# A nanobody against ribosomal protein L7Ae

The starting design was a 125-residue nanobody directed at the 50S ribosomal protein L7Ae from Candidatus Lokiarchaeota. All structures here were modeled, and the binding outcomes are predictions drawn from them rather than measurements.

Target: MSYVDYDVPDALKNKVLDFVKNTVKKNGRIKKGMNECTKSIERSKAKLVVIASDISPAEIVMHLPPIAQEKKIPYVFVNTKAELGKAAEIHTPCSALAILEFDKSIEADFKEILKQTSNLRK

Starting nanobody: QVQLQESGGGLVQAGGSLRLSCAASGGTSSLSLMGWFRQAPGKEREFVAASYRNSVFRYYADSVRGRFTISRDNAKNTVYLEMNSLKPEDTAVYYCAAARRAVPGLLAPEAYDFWGQGTQVTVSS

Structure prediction before any mutation:
């Protein structure tokens, strides 16, 4: 049972991973892991949700796309939890994360990610 | 208090179709997740399908994918299960279930806060 509802081009996946890394480097605010991500969505604090595509069992994160959609919060997929964890600068794989705050210097990158994900999801 | 009422069960021959309905009342705007489970005699209650109030996502058990369709009418606070190409192994009591929060484990009965009393579906060979 798949939770990945649209295909993300590799260029966009890389841009998302770079955005996560830059958010951390510029003292932004990220909530890491499925539980914190869920809370951030429910509370409408998340500006972007990033989900790894290789999660097994899928039911760990199956609820994230639909609840993000209900709250009108953008979500995007990257390839692996290993690469997402590395981008977030943690020592463990990361199944999903929510970006809550980021430095103004990377706002243009954020807006470009939103534009591209919007075009892909319809 | 939220109450769920199923209808539409019955006896049907294999290959036939049925449509189940579940009407919700009592604070239904707080229900994010609504879906269907089923229980055959001597077996555990198993997931069939789920839908979200304000999302296009629909999840189906592999055993029913392509044959069953879940839909939701938010204006009527009702969820439907259209069952096509029915098989004898689809025979079970079908339960409507709902949850206020869409949390991990939506395939398990424990994730759901409210339940209907069930409607019998019998598929004869």
């Amino acid at each position: 049972m798949s939770y990945v509802d649209y295909d993300v081009p590799d260029a966009l996946k890389n841009k998302v991973l770079d955005f996560v890394k830059n958010t951390v480097k510029k003292n932004g605010r990220i909530k890491k892991g499925m539980n914190e991500c869920t809370k951030s969505i429910e509370r409408s604090k998340a500006k972007l949700v990033v989900i790894a595509s290789d999660i097994s069992p899928a039911e760990i994160v199956m609820h994230l796309p639909p609840i993000a959609q209900e709250k009108k919060i953008p979500y995007v997929f990257v390839n692996t939890k290993a690469e997402l964890g590395k981008a977030a600068e943690i020592h463990t794989p990361c199944s999903a994360l929510a970006i809550l705050e980021f430095d103004k210097s990377i706002e243009a990158d954020f807006k470009e990610i939103l534009k591209q994900t919007s075009n892909l999801r319809k | 208090q939220v109450q769920l009422q199923e209808s539409g069960g019955g006896l049907v021959q294999a290959g036939g179709s049925l449509r189940l309905s579940c009407a919700a009342s009592g604070g239904t705007s707080s229900l994010s997740l609504m879906g269907w489970f089923r229980q055959a005699p001597g077996k555990e209650r198993e997931f069939v399908a789920a839908s979200y109030r304000n999302s296009v996502f629909r999840y189906y058990a592999d055993s029913v994918r392509g044959r069953f369709t879940i839909s939701r009418d938010n204006a009527k606070n009702t969820v439907y299960l259209e069952m096509n190409s029915l098989k004898p192994e689809d025979t079970a009591v079908y339960y409507c279930a709902a949850a206020r929060r869409a949390v991990p484990g939506l395939l398990a009965p424990e994730a759901y806060d409210f339940w209907g009393q069930g409607t019998q579906v019998t598929v004869s060979s």

Residues are numbered sequentially along each chain, not by an antibody scheme. The nanobody sat mainly along the target's helical stretch from Glu59 to Glu70. Its CDR2 loop covered the target's Pro65, Pro66, Gln69 and Glu70, while CDR3 lay against Met34, Glu42, Glu59, Met62 and His63. Ser32 in CDR1 hydrogen-bonded to the target's Glu70, and framework Phe47 touched the target's Met1.

## The CDR3 tip and the CDR2 face

G105F+L106P was predicted to weaken binding relative to the starting design. The binder's Gly105 had only grazed the target's Glu59, while Leu106 rested on Met62. Replacing a flexible glycine and adding a proline beside it restricts a loop's shape, but the variant could not be placed reliably, leaving the cause unclear.

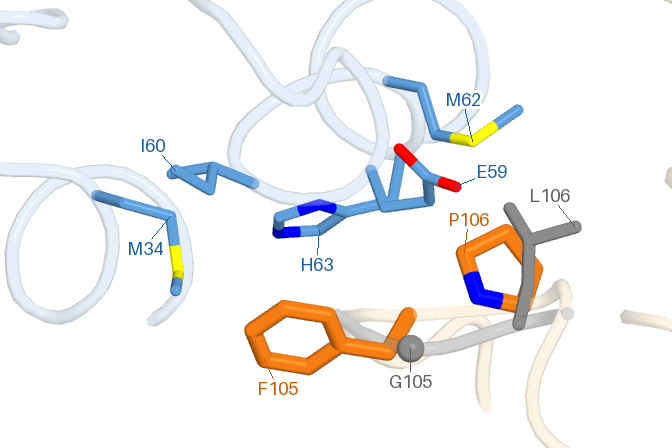
G105F+L106P near the target's Glu59, Ile60 and Met62, with old side chains gray, new ones orange and target residues blue. The close-ups each come from a single predicted structure, whose polar contacts are dashed; the description keeps to bonds found in a majority of the models.

N54Q+P104L was predicted to destabilize the complex severely. The binder's Asn54 had lain against the target's Glu70, and Pro104 against Met34 and His63. No dependable model emerged. Leucine is greasy like proline but lacks its compact ring and backbone restraint, which may have mattered, as may the longer glutamine.

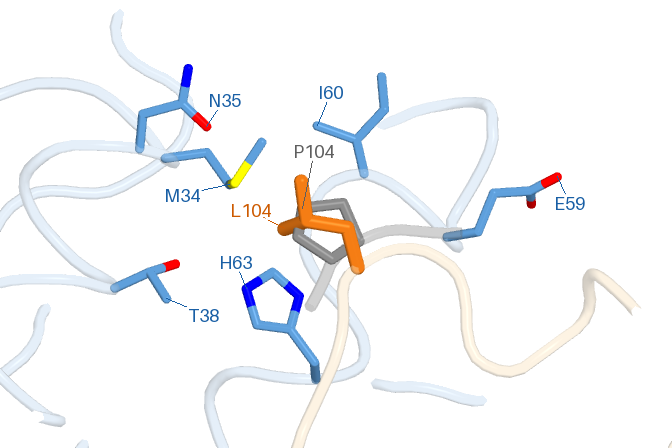
P104L beside the target's Met34, Ile60 and His63.

With F57W+V103L, the nanobody was predicted to bind far more weakly. Its Phe57 had spread over the target's Asp5, Pro65, Pro66 and Gln69, whereas Val103 only brushed His63. Aromatic faces stack well on proline rings, so disturbing Phe57 was a plausible cause, although the variant's placement was too uncertain to tell.

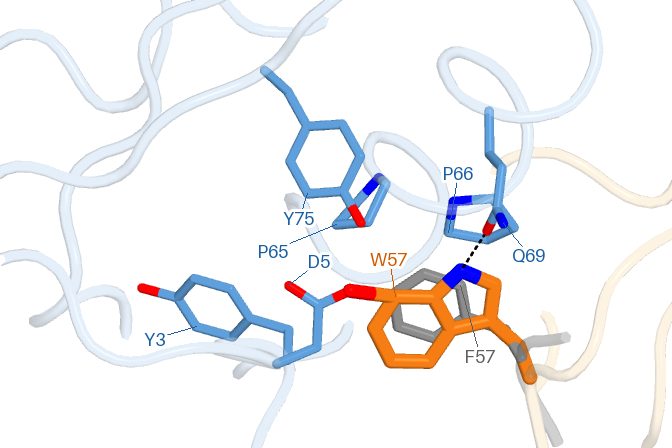
F57W among the target's Asp5, Pro65, Pro66 and Gln69.

S55P+L106P was predicted to strengthen binding, and it became the best design so far. The binder's Ser55 had touched the target's Pro66 and hydrogen-bonded to Gln69, but Pro55 made no lasting contact. Pro106 took over leucine's place on Met62. The binder's Asn54 shifted from Glu70 to Gln69 and Val103 settled against His63, while Val56 lost its backbone hydrogen bond to Gln69 and Pro104 left Met34. These exchanges did not obviously explain the gain; the prolines may have stiffened the loops in a useful shape.

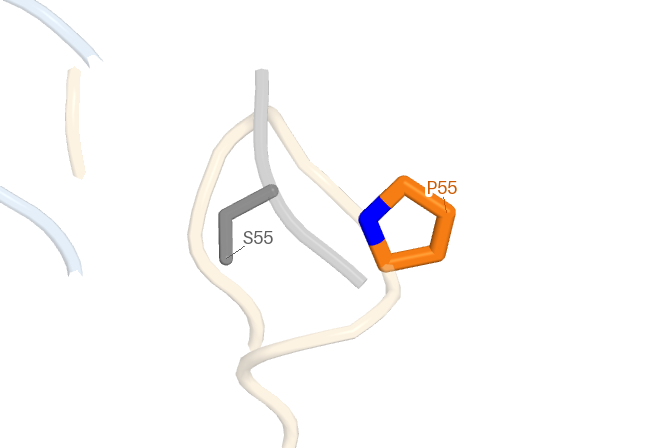
S55P, with the old binder laid onto the new pose and no target residue close enough to draw.

Added to that design, R53L+L107F was predicted to diminish binding sharply. The binder's Arg53 had been only lightly in touch with the target's Glu70, but Leu107 nestled among Met1, Glu59 and Met62. A rigid phenyl ring may have fitted there less well than leucine, though the modeling found no trustworthy arrangement to check.

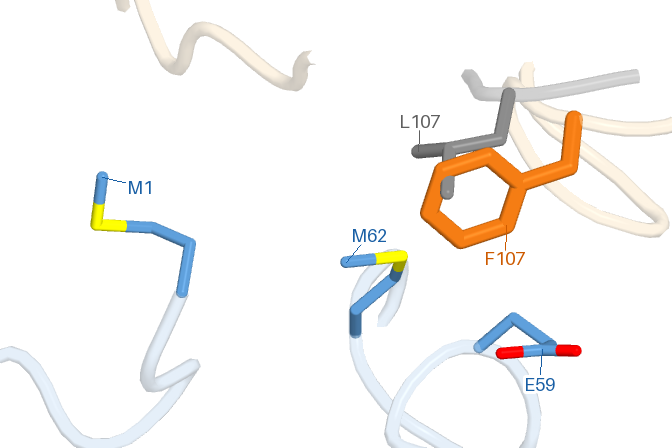
L107F near the target's Met1, Glu59 and Met62.

## The aromatic contacts around the target's Pro66

Y52R+R53W+V56A+F57V was predicted to weaken binding greatly. The binder's Arg53 and Val56 had been marginal contacts, but Tyr52 and Phe57 both lay against the target's Pro66. Removing both rings probably stripped much of the cover from this nonpolar patch. The variant's position on the target remained unresolved.

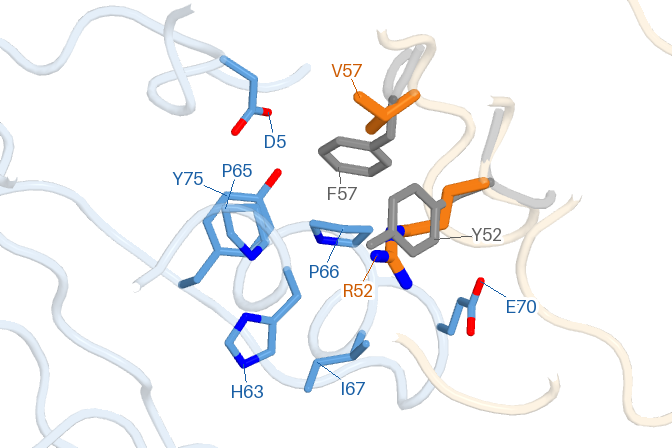
F57V and Y52R near the target's Pro65, Pro66 and Glu70, with the variant laid onto the earlier design's pose.

Y52F+G105F was predicted to stabilize the complex and was carried forward, joining both prolines. The binder's Phe52 kept the contact with the target's Pro66 and added His63. Where Gly105 had offered almost nothing, Phe105 lay against Glu59 and Ile60 and formed a backbone-to-backbone hydrogen bond with Glu59. The binder's Arg53, Arg101 and Pro104 gained contact with Glu70, Glu42 and Met34 respectively, while Phe57 released Gln69 and Val103 loosened from His63.

Added nonpolar burial could explain the gain. This design also contained G105F+L106P, unfavorable earlier, so that pair's effect evidently depended on the accompanying CDR2 residues.

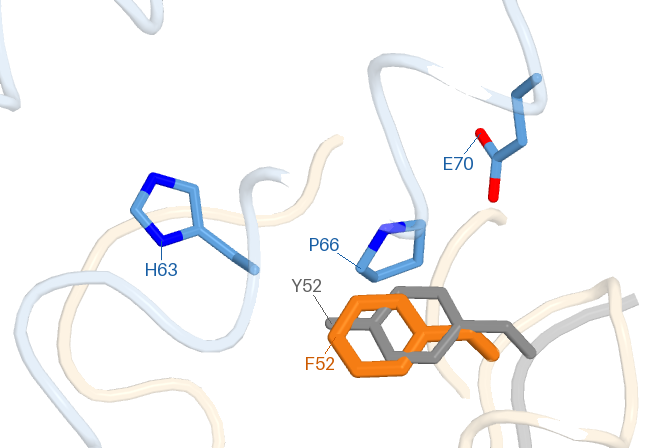
Y52F beside the target's His63, Pro66 and Glu70.

For F57W+V103T+F105M+P106N, the prediction was much weaker binding. The binder's Trp57 still covered the target's Asp5, Pro65 and Pro66, and Thr103 stayed peripheral. However, Met105 lost the backbone hydrogen bond and the Ile60 contact, and Asn106 gave up Met62. The binder's Asn54 and Leu107 also left Gln69 and Met1. A new salt bridge from Arg53 to the target's Glu70 and a hydrogen bond from Tyr59 to the Met62 backbone apparently could not offset the loosened CDR3 tip.

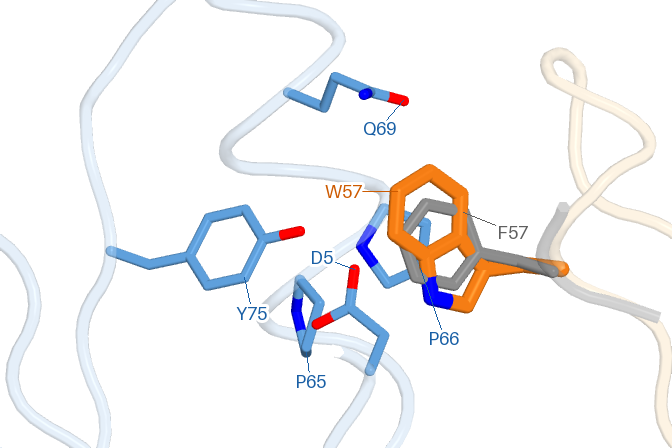
F57W against the target's Asp5, Pro65 and Pro66.

F52Y+F57S+F105G+A108R was predicted to destabilize the complex markedly, and it yielded no reliable model. The binder's positions 52 and 105 returned to their starting residues, removing the ring that had touched the target's Glu59 and Ile60, while Ala108 had made no regular contact. Serine at 57 was probably too small and polar to cover the target's prolines.

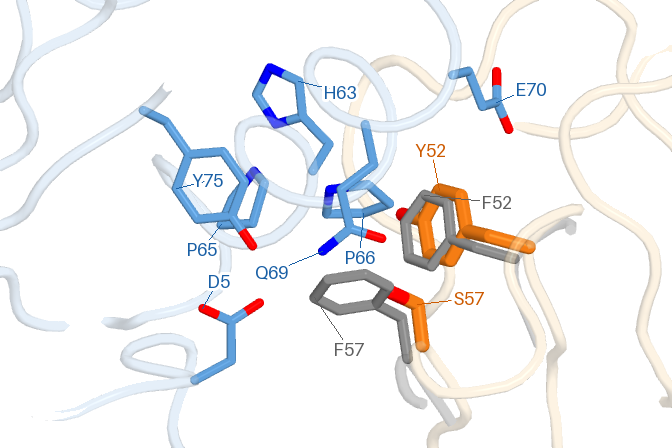
F57S and F52Y near the target's His63, Pro65 and Pro66.

R53H+F57L was predicted to diminish binding steeply. The binder's Arg53 had rested on the target's Glu70, and Phe57 on Asp5, Pro65 and Pro66. Leucine preserves hydrophobicity but not a flat face, suggesting that shape mattered at 57. With the complex poorly defined, the histidine could also have been responsible.

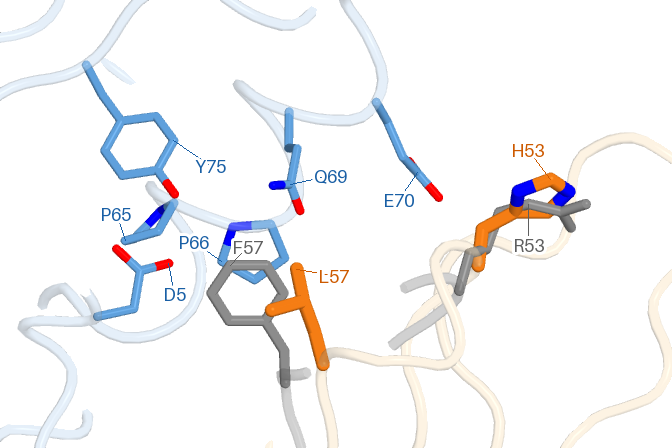
F57L and R53H near the target's Pro65, Pro66 and Glu70.

## The flanks at the target's Glu42, His63 and Glu70

The S32Y+R101H design was predicted to bind far more weakly. The binder's Ser32 had hydrogen-bonded to the target's Glu70; bulky Tyr32 lost that bond and leaned on Ile67. His101, shorter than arginine, no longer engaged Glu42. The binder's Arg53 gained a salt bridge to Glu70, and Phe57 replaced Asn54 against Gln69. Either of the losses at the substituted positions could have contributed.

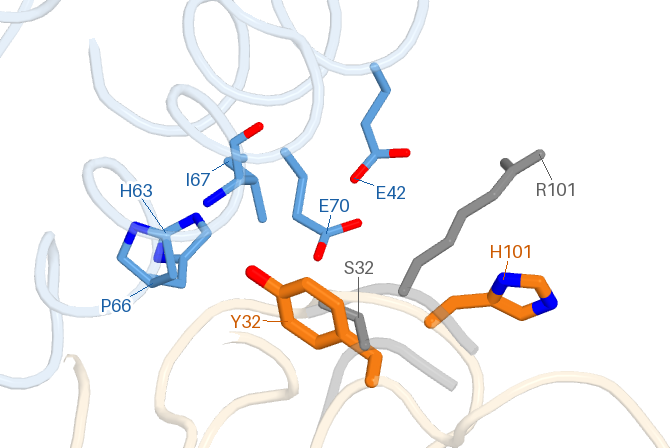
S32Y+R101H among the target's Glu42, Ile67 and Glu70.

A large weakening of binding was predicted for F52Y+P104K. The binder's Tyr52 retained the target's Pro66 but not His63. Lys104 only skimmed His63, whereas proline had fitted against both it and Met34. Neighboring Phe105 lost its backbone hydrogen bond to Glu59 and its contact with Ile60, and Val103 replaced Arg101 against Glu42. A flexible, charged residue at 104 may have unsettled the whole tip.

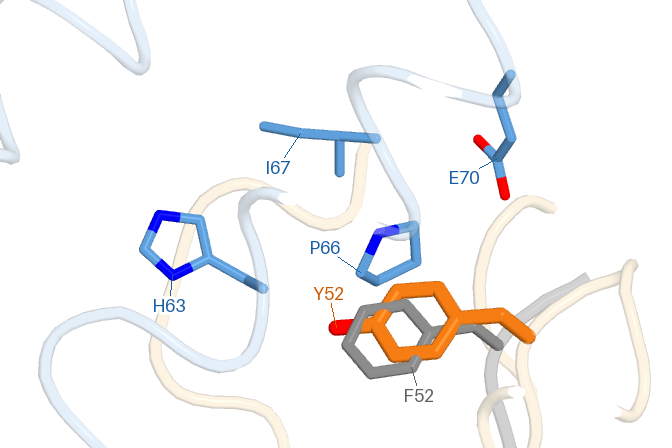
F52Y near the target's His63, Pro66 and Ile67.

R53Y+F57I+A102R+F105M was predicted to destabilize the complex greatly. It removed the binder's rings at 57 and 105 and altered the contact with the target's Glu70. It also put a long arginine where Ala102 had sat close to the target's Thr38, Glu42, His63 and Ile67. Crowding and lost aromatic contact were both possible, but no credible placement was available to distinguish them.

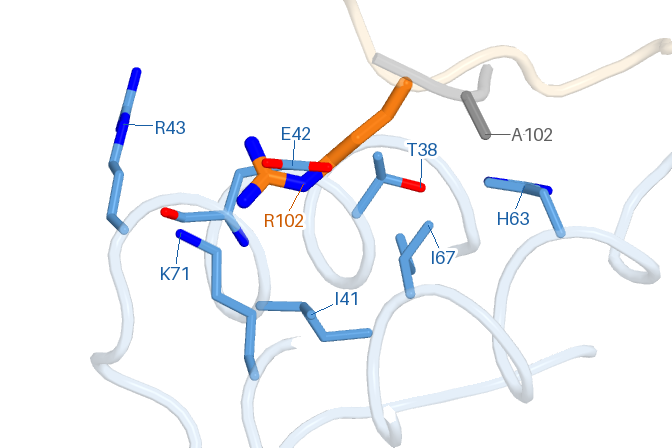
A102R near the target's Thr38, Glu42 and Ile67, with the variant laid onto the earlier design's pose.

R53I+R101M was predicted to leave binding essentially unchanged and was not kept. The binder's Ile53 still touched the target's Glu70, and Met101 touched Glu42 and additionally Ile67. Both positive charges vanished without an apparent net cost, suggesting that these arginines had served largely as packing surfaces.

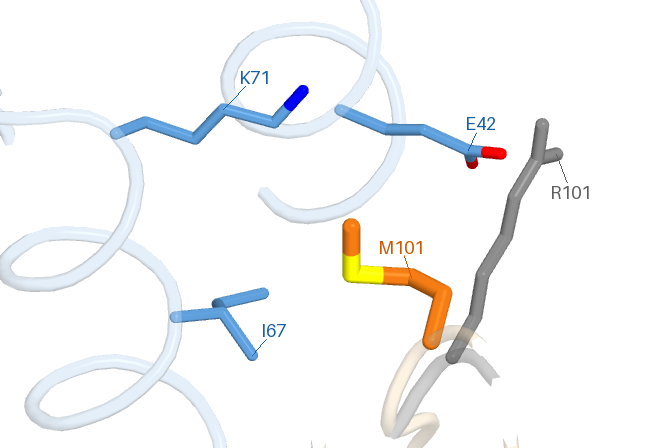
R101M beside the target's Glu42, Ile67 and Lys71.

F52Y+A99P+V103R+A108R was predicted to boost binding greatly and became the best design so far. The binder's Tyr52 held the target's His63 and Pro66 as phenylalanine had. Pro99 and Arg108 stayed clear of the target, and Arg103, like valine, only brushed His63. The differences lay nearby: the binder's Ala102 gained a backbone hydrogen bond to Glu42 and contact with Ile67, Pro104 reached Ile60, and Arg101 left Glu42. The substitutions may have reshaped CDR3, or the arginines may have complemented nearby acidic residues, but none could be credited alone.

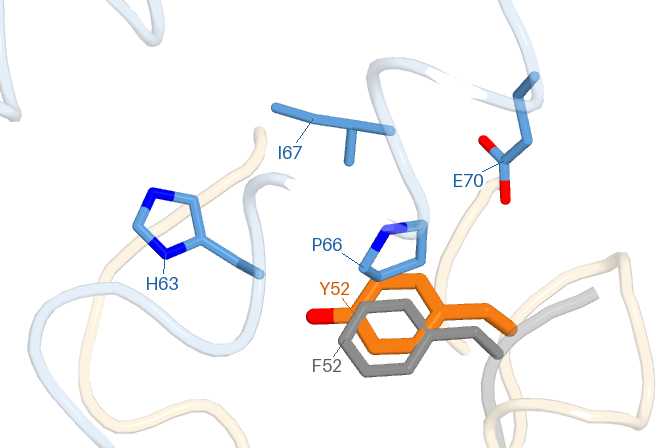
F52Y alongside the target's His63, Pro66 and Glu70.

## The whole interface

That last design was the best overall, predicted to bind far more tightly than the start, with a confidently modeled interface. It carried S55P+A99P+V103R+G105F+L106P+A108R, with position 52 back to tyrosine.

Final nanobody: QVQLQESGGGLVQAGGSLRLSCAASGGTSSLSLMGWFRQAPGKEREFVAASYRNPVFRYYADSVRGRFTISRDNAKNTVYLEMNSLKPEDTAVYYCAAPRRARPFPLRPEAYDFWGQGTQVTVSS

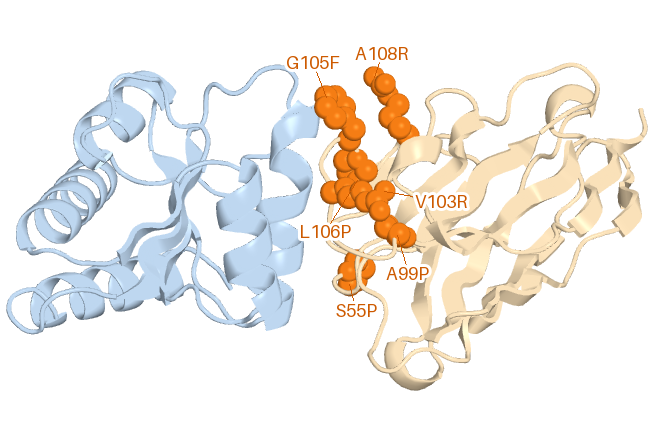
The final complex, with the target pale blue, the binder pale orange and side chains that differ from the start as orange spheres.

The predictions favored aromatic cover for the target's Pro65 and Pro66, supplied by the binder's Phe57 and by tyrosine or phenylalanine at 52. They also favored a compact, nonpolar CDR3 tip: Pro104 against the target's Met34, Ile60 and His63, Phe105 against Pro57, Glu59 and Ile60, and Pro106 and Leu107 against Met62, which the binder's Tyr59 also touched.

At the edges, the favored arrangement used small residues and backbone hydrogen bonds. The binder's Ser32 and Arg53 backbone bonded to the target's Glu70, Asn54 to Gln69, and the Ala102 backbone to Glu42. Salt bridges appeared dispensable, while prolines at 55 and 99, off the contact surface, accompanied predicted gains.

The predictions argued against replacing the binder's Phe57 or Pro104, exchanging Phe105 for methionine, or enlarging Ser32, Ala102 or Leu107. Each of these changes came with others, so they remain cautions rather than isolated effects.